Side-chain replacements in an antibody Fv designed against a Burkholderia transcriptional regulator

The target was a transcriptional regulator from Burkholderia, possibly a single domain of it, with the sequence: MDLRTYLDAERGRLVKLASAISAHASDISAWANKKRPVPVPFGWPIERATSGSVTRIDLFPHDVIRDVWPELAQQKEIA

The starting Fv, with its heavy chain (HC) and light chain (LC) each numbered sequentially, was: VH: QVKLVQSGAEVKKPGASVKVSCKASGYTFIDDYDAWVRQAPGQGLEWIGEINPLIGLANYAQKFQGRATMTADTSTSTVYMELSSLRSEDTAVYYCARFSSSQFAYAVWGQGTTVTVSS VL: DIQMTQSPSSLSASVGDRVTITCQASQDISNRLNWYQQKPGKAPKLLIYYASNLESGVPSRFSGSGSGTDYTFTISSLQPEDIATYYCQQVLELPFTFGGGTKVEIK

Here is the predicted structure of the unmutated complex.
């Protein structure tokens, strides 16, 4: 699911995610609202902290996935 | 084929500190979470904490908060766990393990480091 | 913290027997459950991830099932090389807690 959907699904998720990845809640909100791109180093931490609910495929455009995680680009092609 | 190789066995007195290393070899993406898990003699597995070197994030089980410190040297692909104020109940085998995003599991483990705390 | 209650703590079975081990979580863990095998003097080895997926190279006699709070690990036909302690682990939320382990022996 996309990051905005994840955060809106349950109260308190923004604060929990901010704590879990050591990021400011305002930055996470900006990422979720697509005001700024998610920094690549936070891709896996967000996926981990959301227990796989928000994946790196959900967070990044295809060209970023292809360049940074080519194994995930292959998985997407299979699926 | 990632391999985790840990430092050798340690014998310590109560009140001392121990620092165990875990070096990754082979291809590895540097955003991985590495965890430390211990096993006291005849006992089960106990999760201590984890580190993601890329974002500078370490998380500890509450039991170890304030005693365990995890650090990393990305230039050598090595993570460290330091445990302070050692007690006899800290005698255990200490494993490092790497969390796999594709399995969502600890797919790769180090060989273990025996730490003995005795007077 | 999520507690994992693993049963039985030990069992003894004959070669060829079906072996069943269970884990119960203190809350719904949505299949974020892994199974590890640990042979004496060795590090744990991942067998099953996401409750039911076999890790590459793991024999098909090993399987996992379950959902919610209740999970089951099965060896369909016990072999001599399966003498080990088996652990479940939840990976829904930190700390990623383990079950107490099940020691499996041959009669």

All structures and effects on binding described here were computed, and none was measured.

The mutant HC Tyr33→Trp/HC Phe104→Tyr was predicted to weaken binding greatly relative to the starting design, which remained the incumbent. HC Tyr33, in CDR-H1, had rested against Trp44, Pro45 and Arg48 on a target helix. HC Phe104, in CDR-H3, had also touched target Trp44 and Arg48, along with Ser51 and Gly52 in the following loop. The mutant could not be placed reliably on the target. Enlarging both rings may have crowded this patch, but their effects could not be separated.

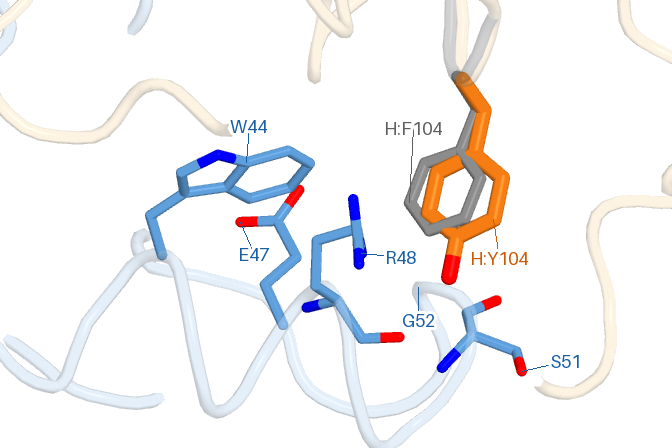
HC Phe104→Tyr, with the mutant laid onto the earlier pose, beside target Trp44, Arg48, Ser51 and Gly52; in close-ups the old side chain is gray, the new one orange and the target blue. Only one of the repeated predictions is pictured each time, with dashes for its possible hydrogen bonds; the discussion ignores those that don't recur across predictions.

HC Phe99→Pro, in CDR-H3, was predicted to weaken binding. The phenylalanine had lain against target Trp44 and Arg48, and no dependable pose emerged without it. Proline has no aromatic face to offer an indole or a guanidinium group, and it also restricts the backbone, so either lost packing or an altered loop could have been responsible.

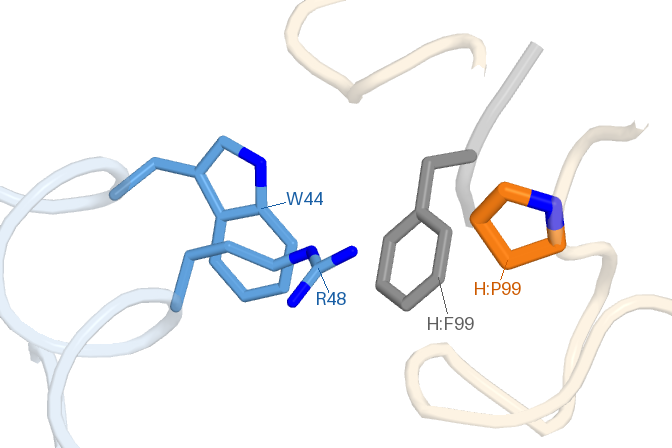
HC Phe99→Pro beside target Trp44 and Arg48.

A large loss of binding was predicted for HC Tyr33→Met/HC Ile55→Leu. HC Ile55, in CDR-H2, had covered a nonpolar patch formed by target Pro41, Phe42 and Pro45, adjoining the surface held by HC Tyr33. The mutant's position on the target was uncertain. Leucine keeps the size of isoleucine but branches differently, and its effect could not be distinguished from the loss of the tyrosine ring.

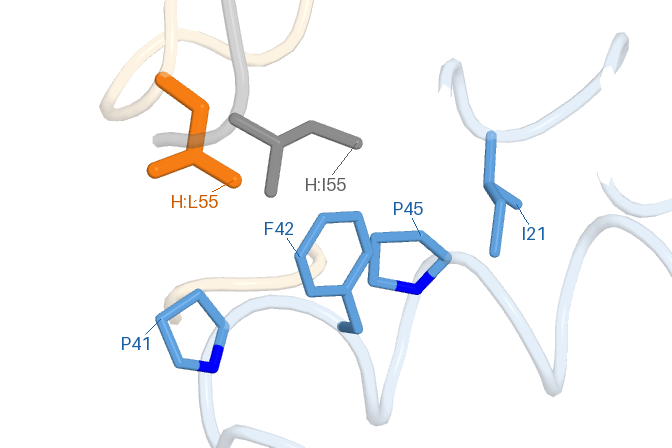
HC Ile55→Leu, with the mutant laid onto the earlier pose, beside target Ile21, Pro41, Phe42 and Pro45.

In CDR-L3, LC Phe96→Gln was predicted to weaken binding. The original ring had been part of an aromatic enclosure around target Arg48, which also formed a salt bridge with HC Glu50. The mutant gave no trustworthy pose. Aromatic faces interact favorably with arginine, and a flexible, polar amide was probably a poor substitute.

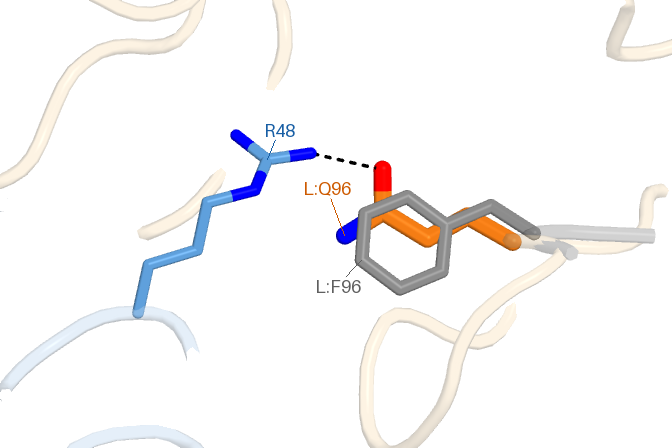
LC Phe96→Gln beside target Arg48.

HC Ser101→Arg/HC Phe104→Trp, both in CDR-H3, was predicted to strengthen binding, and this mutant became the incumbent. HC Trp104 kept the contacts of the phenylalanine and extended them to target Glu47. HC Arg101 still lay against target Trp44, but the serine's hydrogen bond to target Arg56 gave way to a close approach of two positive charges. Broader packing plausibly outweighed that repulsion, although neither replacement could be credited alone.

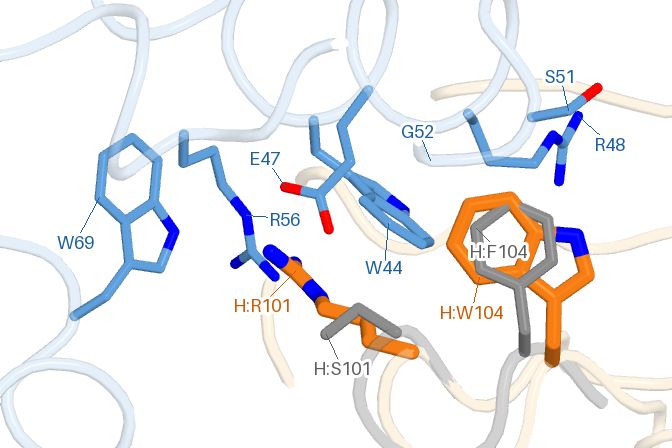
HC Ser101→Arg/HC Phe104→Trp beside target Trp44, Glu47, Arg48, Ser51, Gly52 and Arg56.

Against this new incumbent, HC Asp31→Arg in CDR-H1 was predicted to weaken binding. The aspartate had only grazed target Trp44, and the arginine found no lasting partner. Elsewhere, HC Asp32 gained a hydrogen bond to target Trp44, while HC Trp104 lost touch with target Glu47. The charge reversal may therefore have acted indirectly, by shifting how the neighboring loops sat.

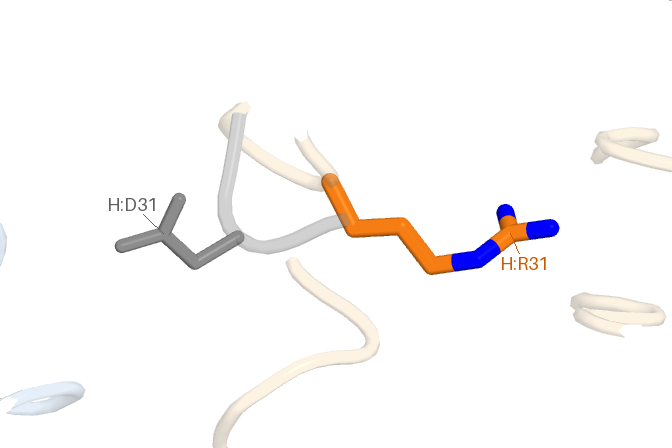
HC Asp31→Arg, with the old binder laid onto the new pose and no target residue near enough to be drawn.

LC Arg32→Ser, in CDR-L1, was predicted to weaken binding severely. The arginine had donated a hydrogen bond to the backbone of target Ser51, and the mutant could not be docked with any certainty. Serine can also donate a hydrogen bond, but it was probably too short to reach the target loop from this position.

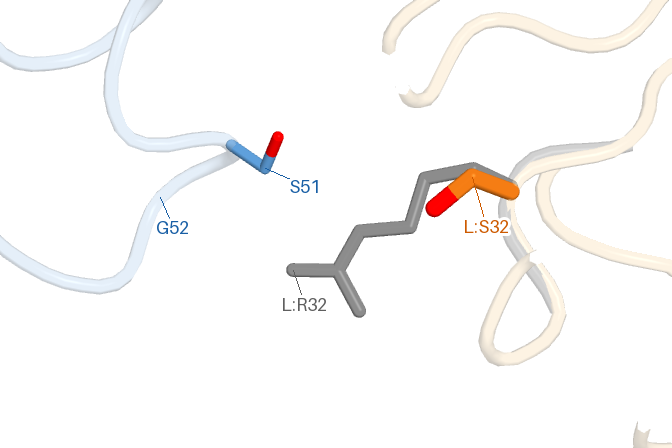
LC Arg32→Ser, with the mutant laid onto the earlier pose, beside target Ser51 and Gly52.

Binding was predicted to weaken sharply with HC Arg101→Val. The replacement removed the positive charge next to target Arg56, yet it left no well-defined complex. Valine has neither the reach of arginine across target Trp44 nor the hydrogen-bonding ability of the original serine, and its branched side chain may have suited the loop poorly. Removing the apparent charge conflict was not enough.

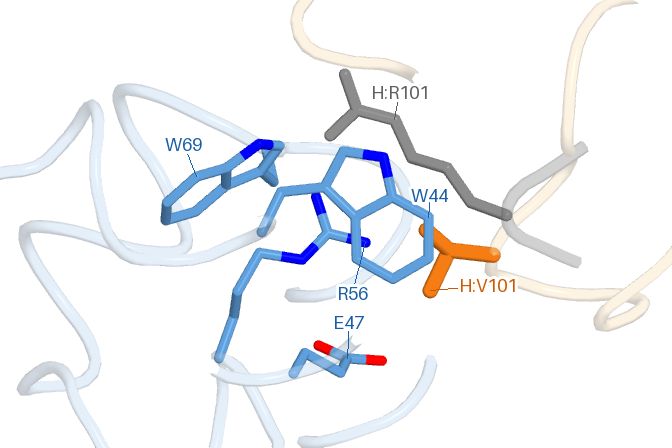
HC Arg101→Val beside target Trp44, Glu47, Arg56 and Trp69.

HC Tyr33→Val was predicted to weaken binding. Whereas the tyrosine had spanned target Trp44, Pro45 and Arg48, the valine touched only Arg48. A short aliphatic side chain apparently could not cover the same stretch of helix.

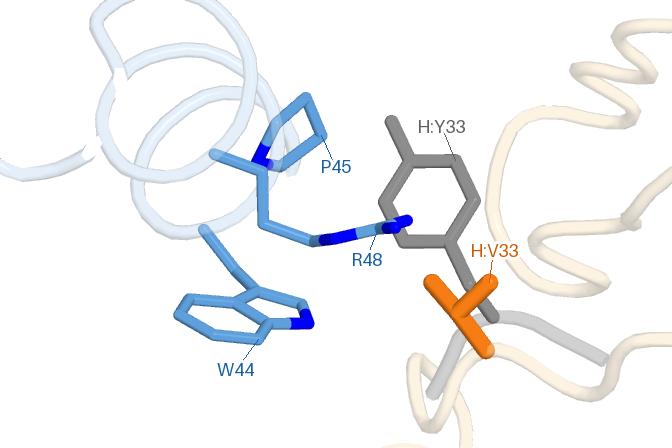
HC Tyr33→Val beside target Trp44, Pro45 and Arg48.

HC Asn52→Phe, in CDR-H2, was predicted to strengthen binding and was carried forward into the incumbent. The asparagine had merely brushed target Pro45, whereas the phenylalanine sat against both Pro45 and Trp44. HC Leu57 also gained contact with target Pro45, and HC Asp32 formed a hydrogen bond to target Trp44. The likely explanation was that an underused polar residue had given way to a ring well matched to nonpolar proline and tryptophan surfaces.

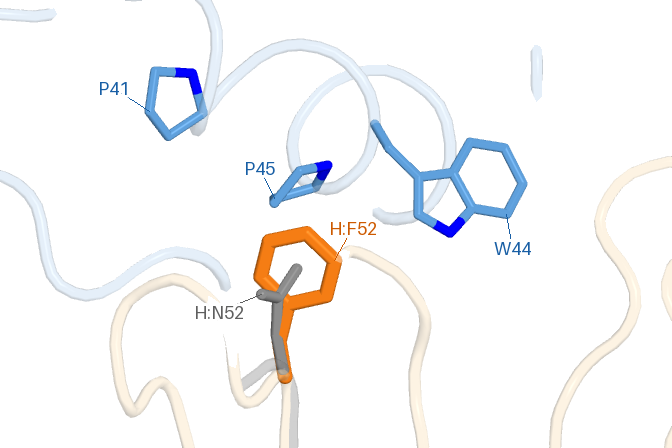
HC Asn52→Phe beside target Pro41, Trp44 and Pro45.

For HC Ser102→Gly, in CDR-H3, the prediction was much weaker binding. Neither residue made a persistent contact with the target, so direct interactions did not explain the result. The mutant did lose the hydrogen bond from HC Asp32 to target Trp44 and the contact between HC Leu57 and target Ser22. Glycine may have loosened the loop that carried HC Arg101 and HC Trp104.

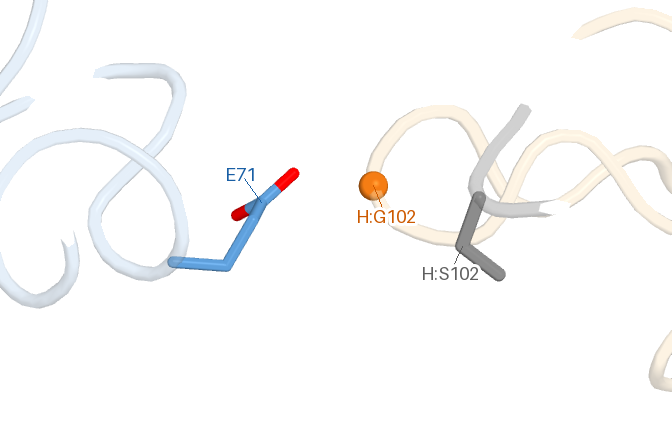
HC Ser102→Gly beside target Glu71.

HC Tyr33→Phe was predicted to weaken binding greatly. Only a hydroxyl group was removed, yet the arrangement against target Trp44, Pro45 and Arg48 gave way to an unresolved pose. This suggested that the hydroxyl mattered as well as the ring. The tyrosine had shown no hydrogen bond to the target, however, so the contacts did not reveal why.

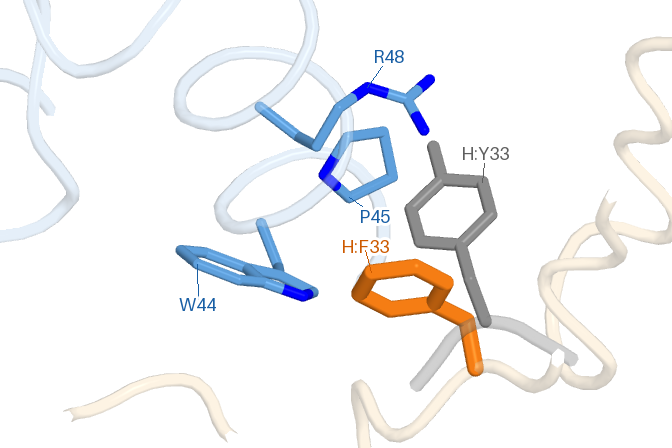
HC Tyr33→Phe beside target Trp44, Pro45 and Arg48.

On its own, HC Tyr33→Met was also predicted to weaken binding by a wide margin. Methionine kept the contact with target Arg48 but lost Trp44 and Pro45. HC Asp31 settled against target Trp44 and HC Phe52 reached target Arg48, while HC Asp32 lost its hydrogen bond and HC Leu57 parted from target Ser22 and Pro45. A flexible nonpolar chain seemed unable to maintain the arrangement that tyrosine supported.

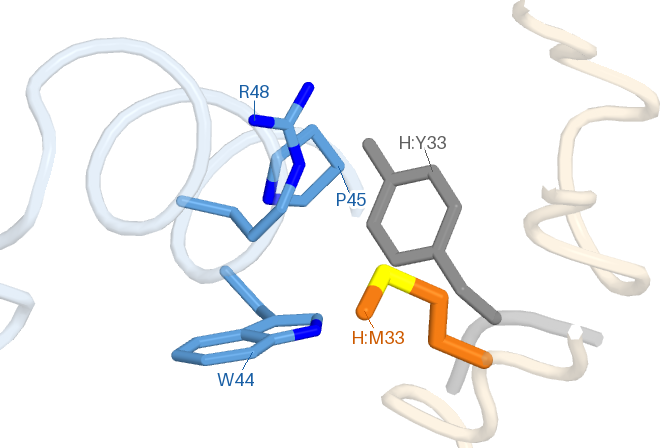
HC Tyr33→Met beside target Trp44, Pro45 and Arg48.

HC Arg101→Trp was predicted to weaken binding. The indole touched target Trp44 and Arg48 and removed the charge conflict with target Arg56. HC Ile30 gained contact with target Val40 and Pro41, and HC Asp31 took over from HC Asp32 in hydrogen bonding to target Trp44. However, HC Tyr33 lost its hold on target Trp44 and Pro45. The bulky ring appeared to win its new contacts at the expense of more valuable ones.

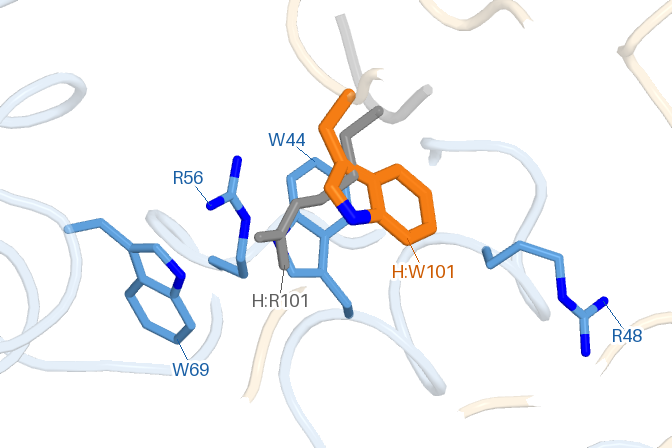
HC Arg101→Trp beside target Trp44, Arg48, Arg56 and Trp69.

The mutant HC Tyr33→Phe/HC Ala58→Thr was predicted to weaken binding substantially. HC Phe33 retained only target Trp44, and position 58, in CDR-H2, made no stable target contact with either side chain. HC Ile30 reached target Pro41, and HC Asp31 touched target Trp44 and hydrogen bonded to target Trp69. Meanwhile, HC Leu54 and HC Ile55 lost target Pro41 and Phe42, respectively, and the HC Asp32 hydrogen bond disappeared. The earlier single mutant suggested that the phenylalanine sufficed to explain the loss.

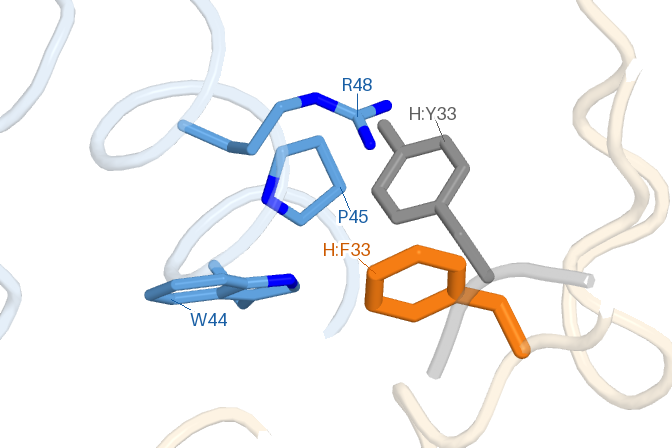
HC Tyr33→Phe beside target Trp44, Pro45 and Arg48.

Weaker binding was predicted for HC Trp104→Tyr. Tryptophan had stretched across target Trp44, Glu47, Arg48 and Ser51, whereas tyrosine touched only Trp44. Because the original phenylalanine had covered most of this surface, smaller size alone was an unlikely explanation, and the hydroxyl may have been poorly accommodated. The result supported tryptophan here without settling its share of the earlier gain over phenylalanine.

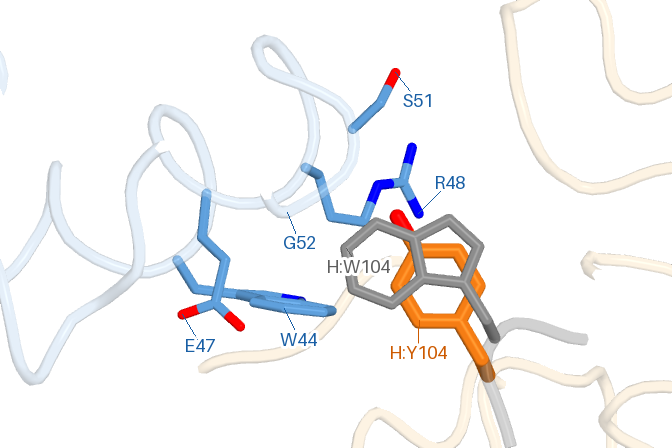
HC Trp104→Tyr beside target Trp44, Glu47, Arg48, Ser51 and Gly52.

LC Leu92→Arg, in CDR-L3, was predicted to strengthen binding, and the mutant replaced the incumbent. The leucine had formed a hydrogen bond to target Ser51 through its backbone, while the arginine lay against that serine instead. A long side chain with a charged tip may have suited this polar edge of the site better. The arginine formed no salt bridge with the target, and the contacts accounted for the gain only in part.

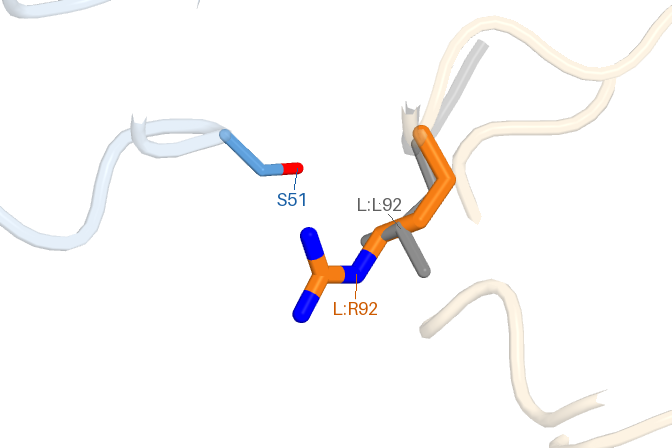
LC Leu92→Arg beside target Ser51.

HC Tyr33→Phe/LC Ser52→Asp was predicted to weaken binding drastically, and the incumbent was retained. LC Ser52, in CDR-L2, had made no consistent contact with the target, whereas HC Tyr33 had still spanned target Trp44, Pro45 and Arg48. No credible pose was obtained. The outcome resembled that of HC Tyr33→Phe alone, so the added negative charge brought no evident rescue and its own effect remained unknown.

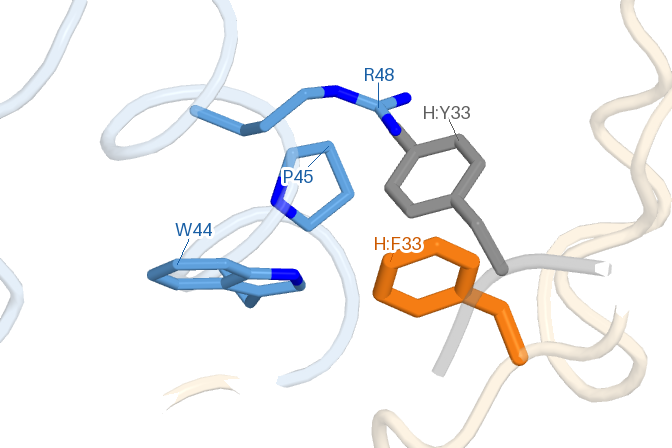
HC Tyr33→Phe beside target Trp44, Pro45 and Arg48.

The best design overall carried HC Asn52→Phe/HC Ser101→Arg/HC Phe104→Trp/LC Leu92→Arg. It was predicted to bind far more strongly than the starting design, although confidence in its modelled interface was only moderate. Its sequence was: VH: QVKLVQSGAEVKKPGASVKVSCKASGYTFIDDYDAWVRQAPGQGLEWIGEIFPLIGLANYAQKFQGRATMTADTSTSTVYMELSSLRSEDTAVYYCARFSRSQWAYAVWGQGTTVTVSS VL: DIQMTQSPSSLSASVGDRVTITCQASQDISNRLNWYQQKPGKAPKLLIYYASNLESGVPSRFSGSGSGTDYTFTISSLQPEDIATYYCQQVRELPFTFGGGTKVEIK

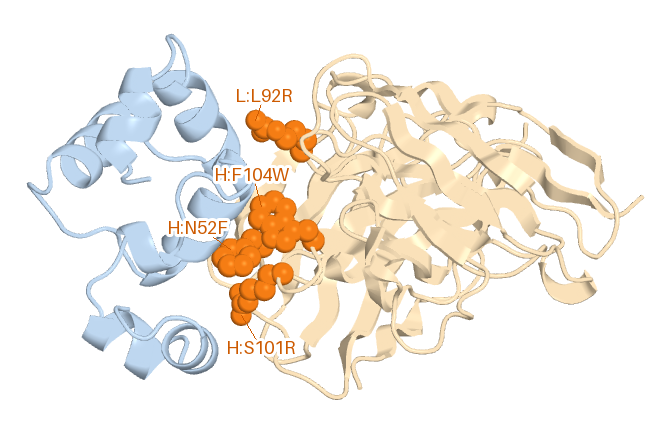
The whole final complex, with the target pale blue, the binder pale orange and the side chains that differ from the start as orange spheres.

Taken together, the predictions favored aromatic coverage of the target helix bearing Trp44, Pro45 and Arg48. That meant tyrosine specifically at HC 33, phenylalanine at HC 52, HC 99 and LC 96, and a broad ring at HC 104, where the best design had tryptophan. HC Glu50 supplied the countercharge to target Arg48, HC Asp32 hydrogen bonded to target Trp44, and HC Leu54, Ile55 and Leu57 provided aliphatic cover around target Pro41, Phe42 and Ile21. At the margins, the predictions favored arginine at LC 32 and LC 92 beside target Ser51, and arginine over valine or tryptophan at HC 101 despite the nearby target Arg56. The best model also included a hydrogen bond from HC Asn59 to the backbone of target Ala20 and a salt bridge between LC Glu93 and target Lys16, neither probed by replacement.

The predictions argued against every tested substitute for HC Tyr33, even phenylalanine, and against removing the rings around target Arg48 or shortening LC Arg32. They also disfavored tyrosine at HC 104, arginine at HC 31 and glycine at HC 102. Added bulk was favored where it extended the packing on target Trp44 and Pro45 while leaving HC Tyr33 in place.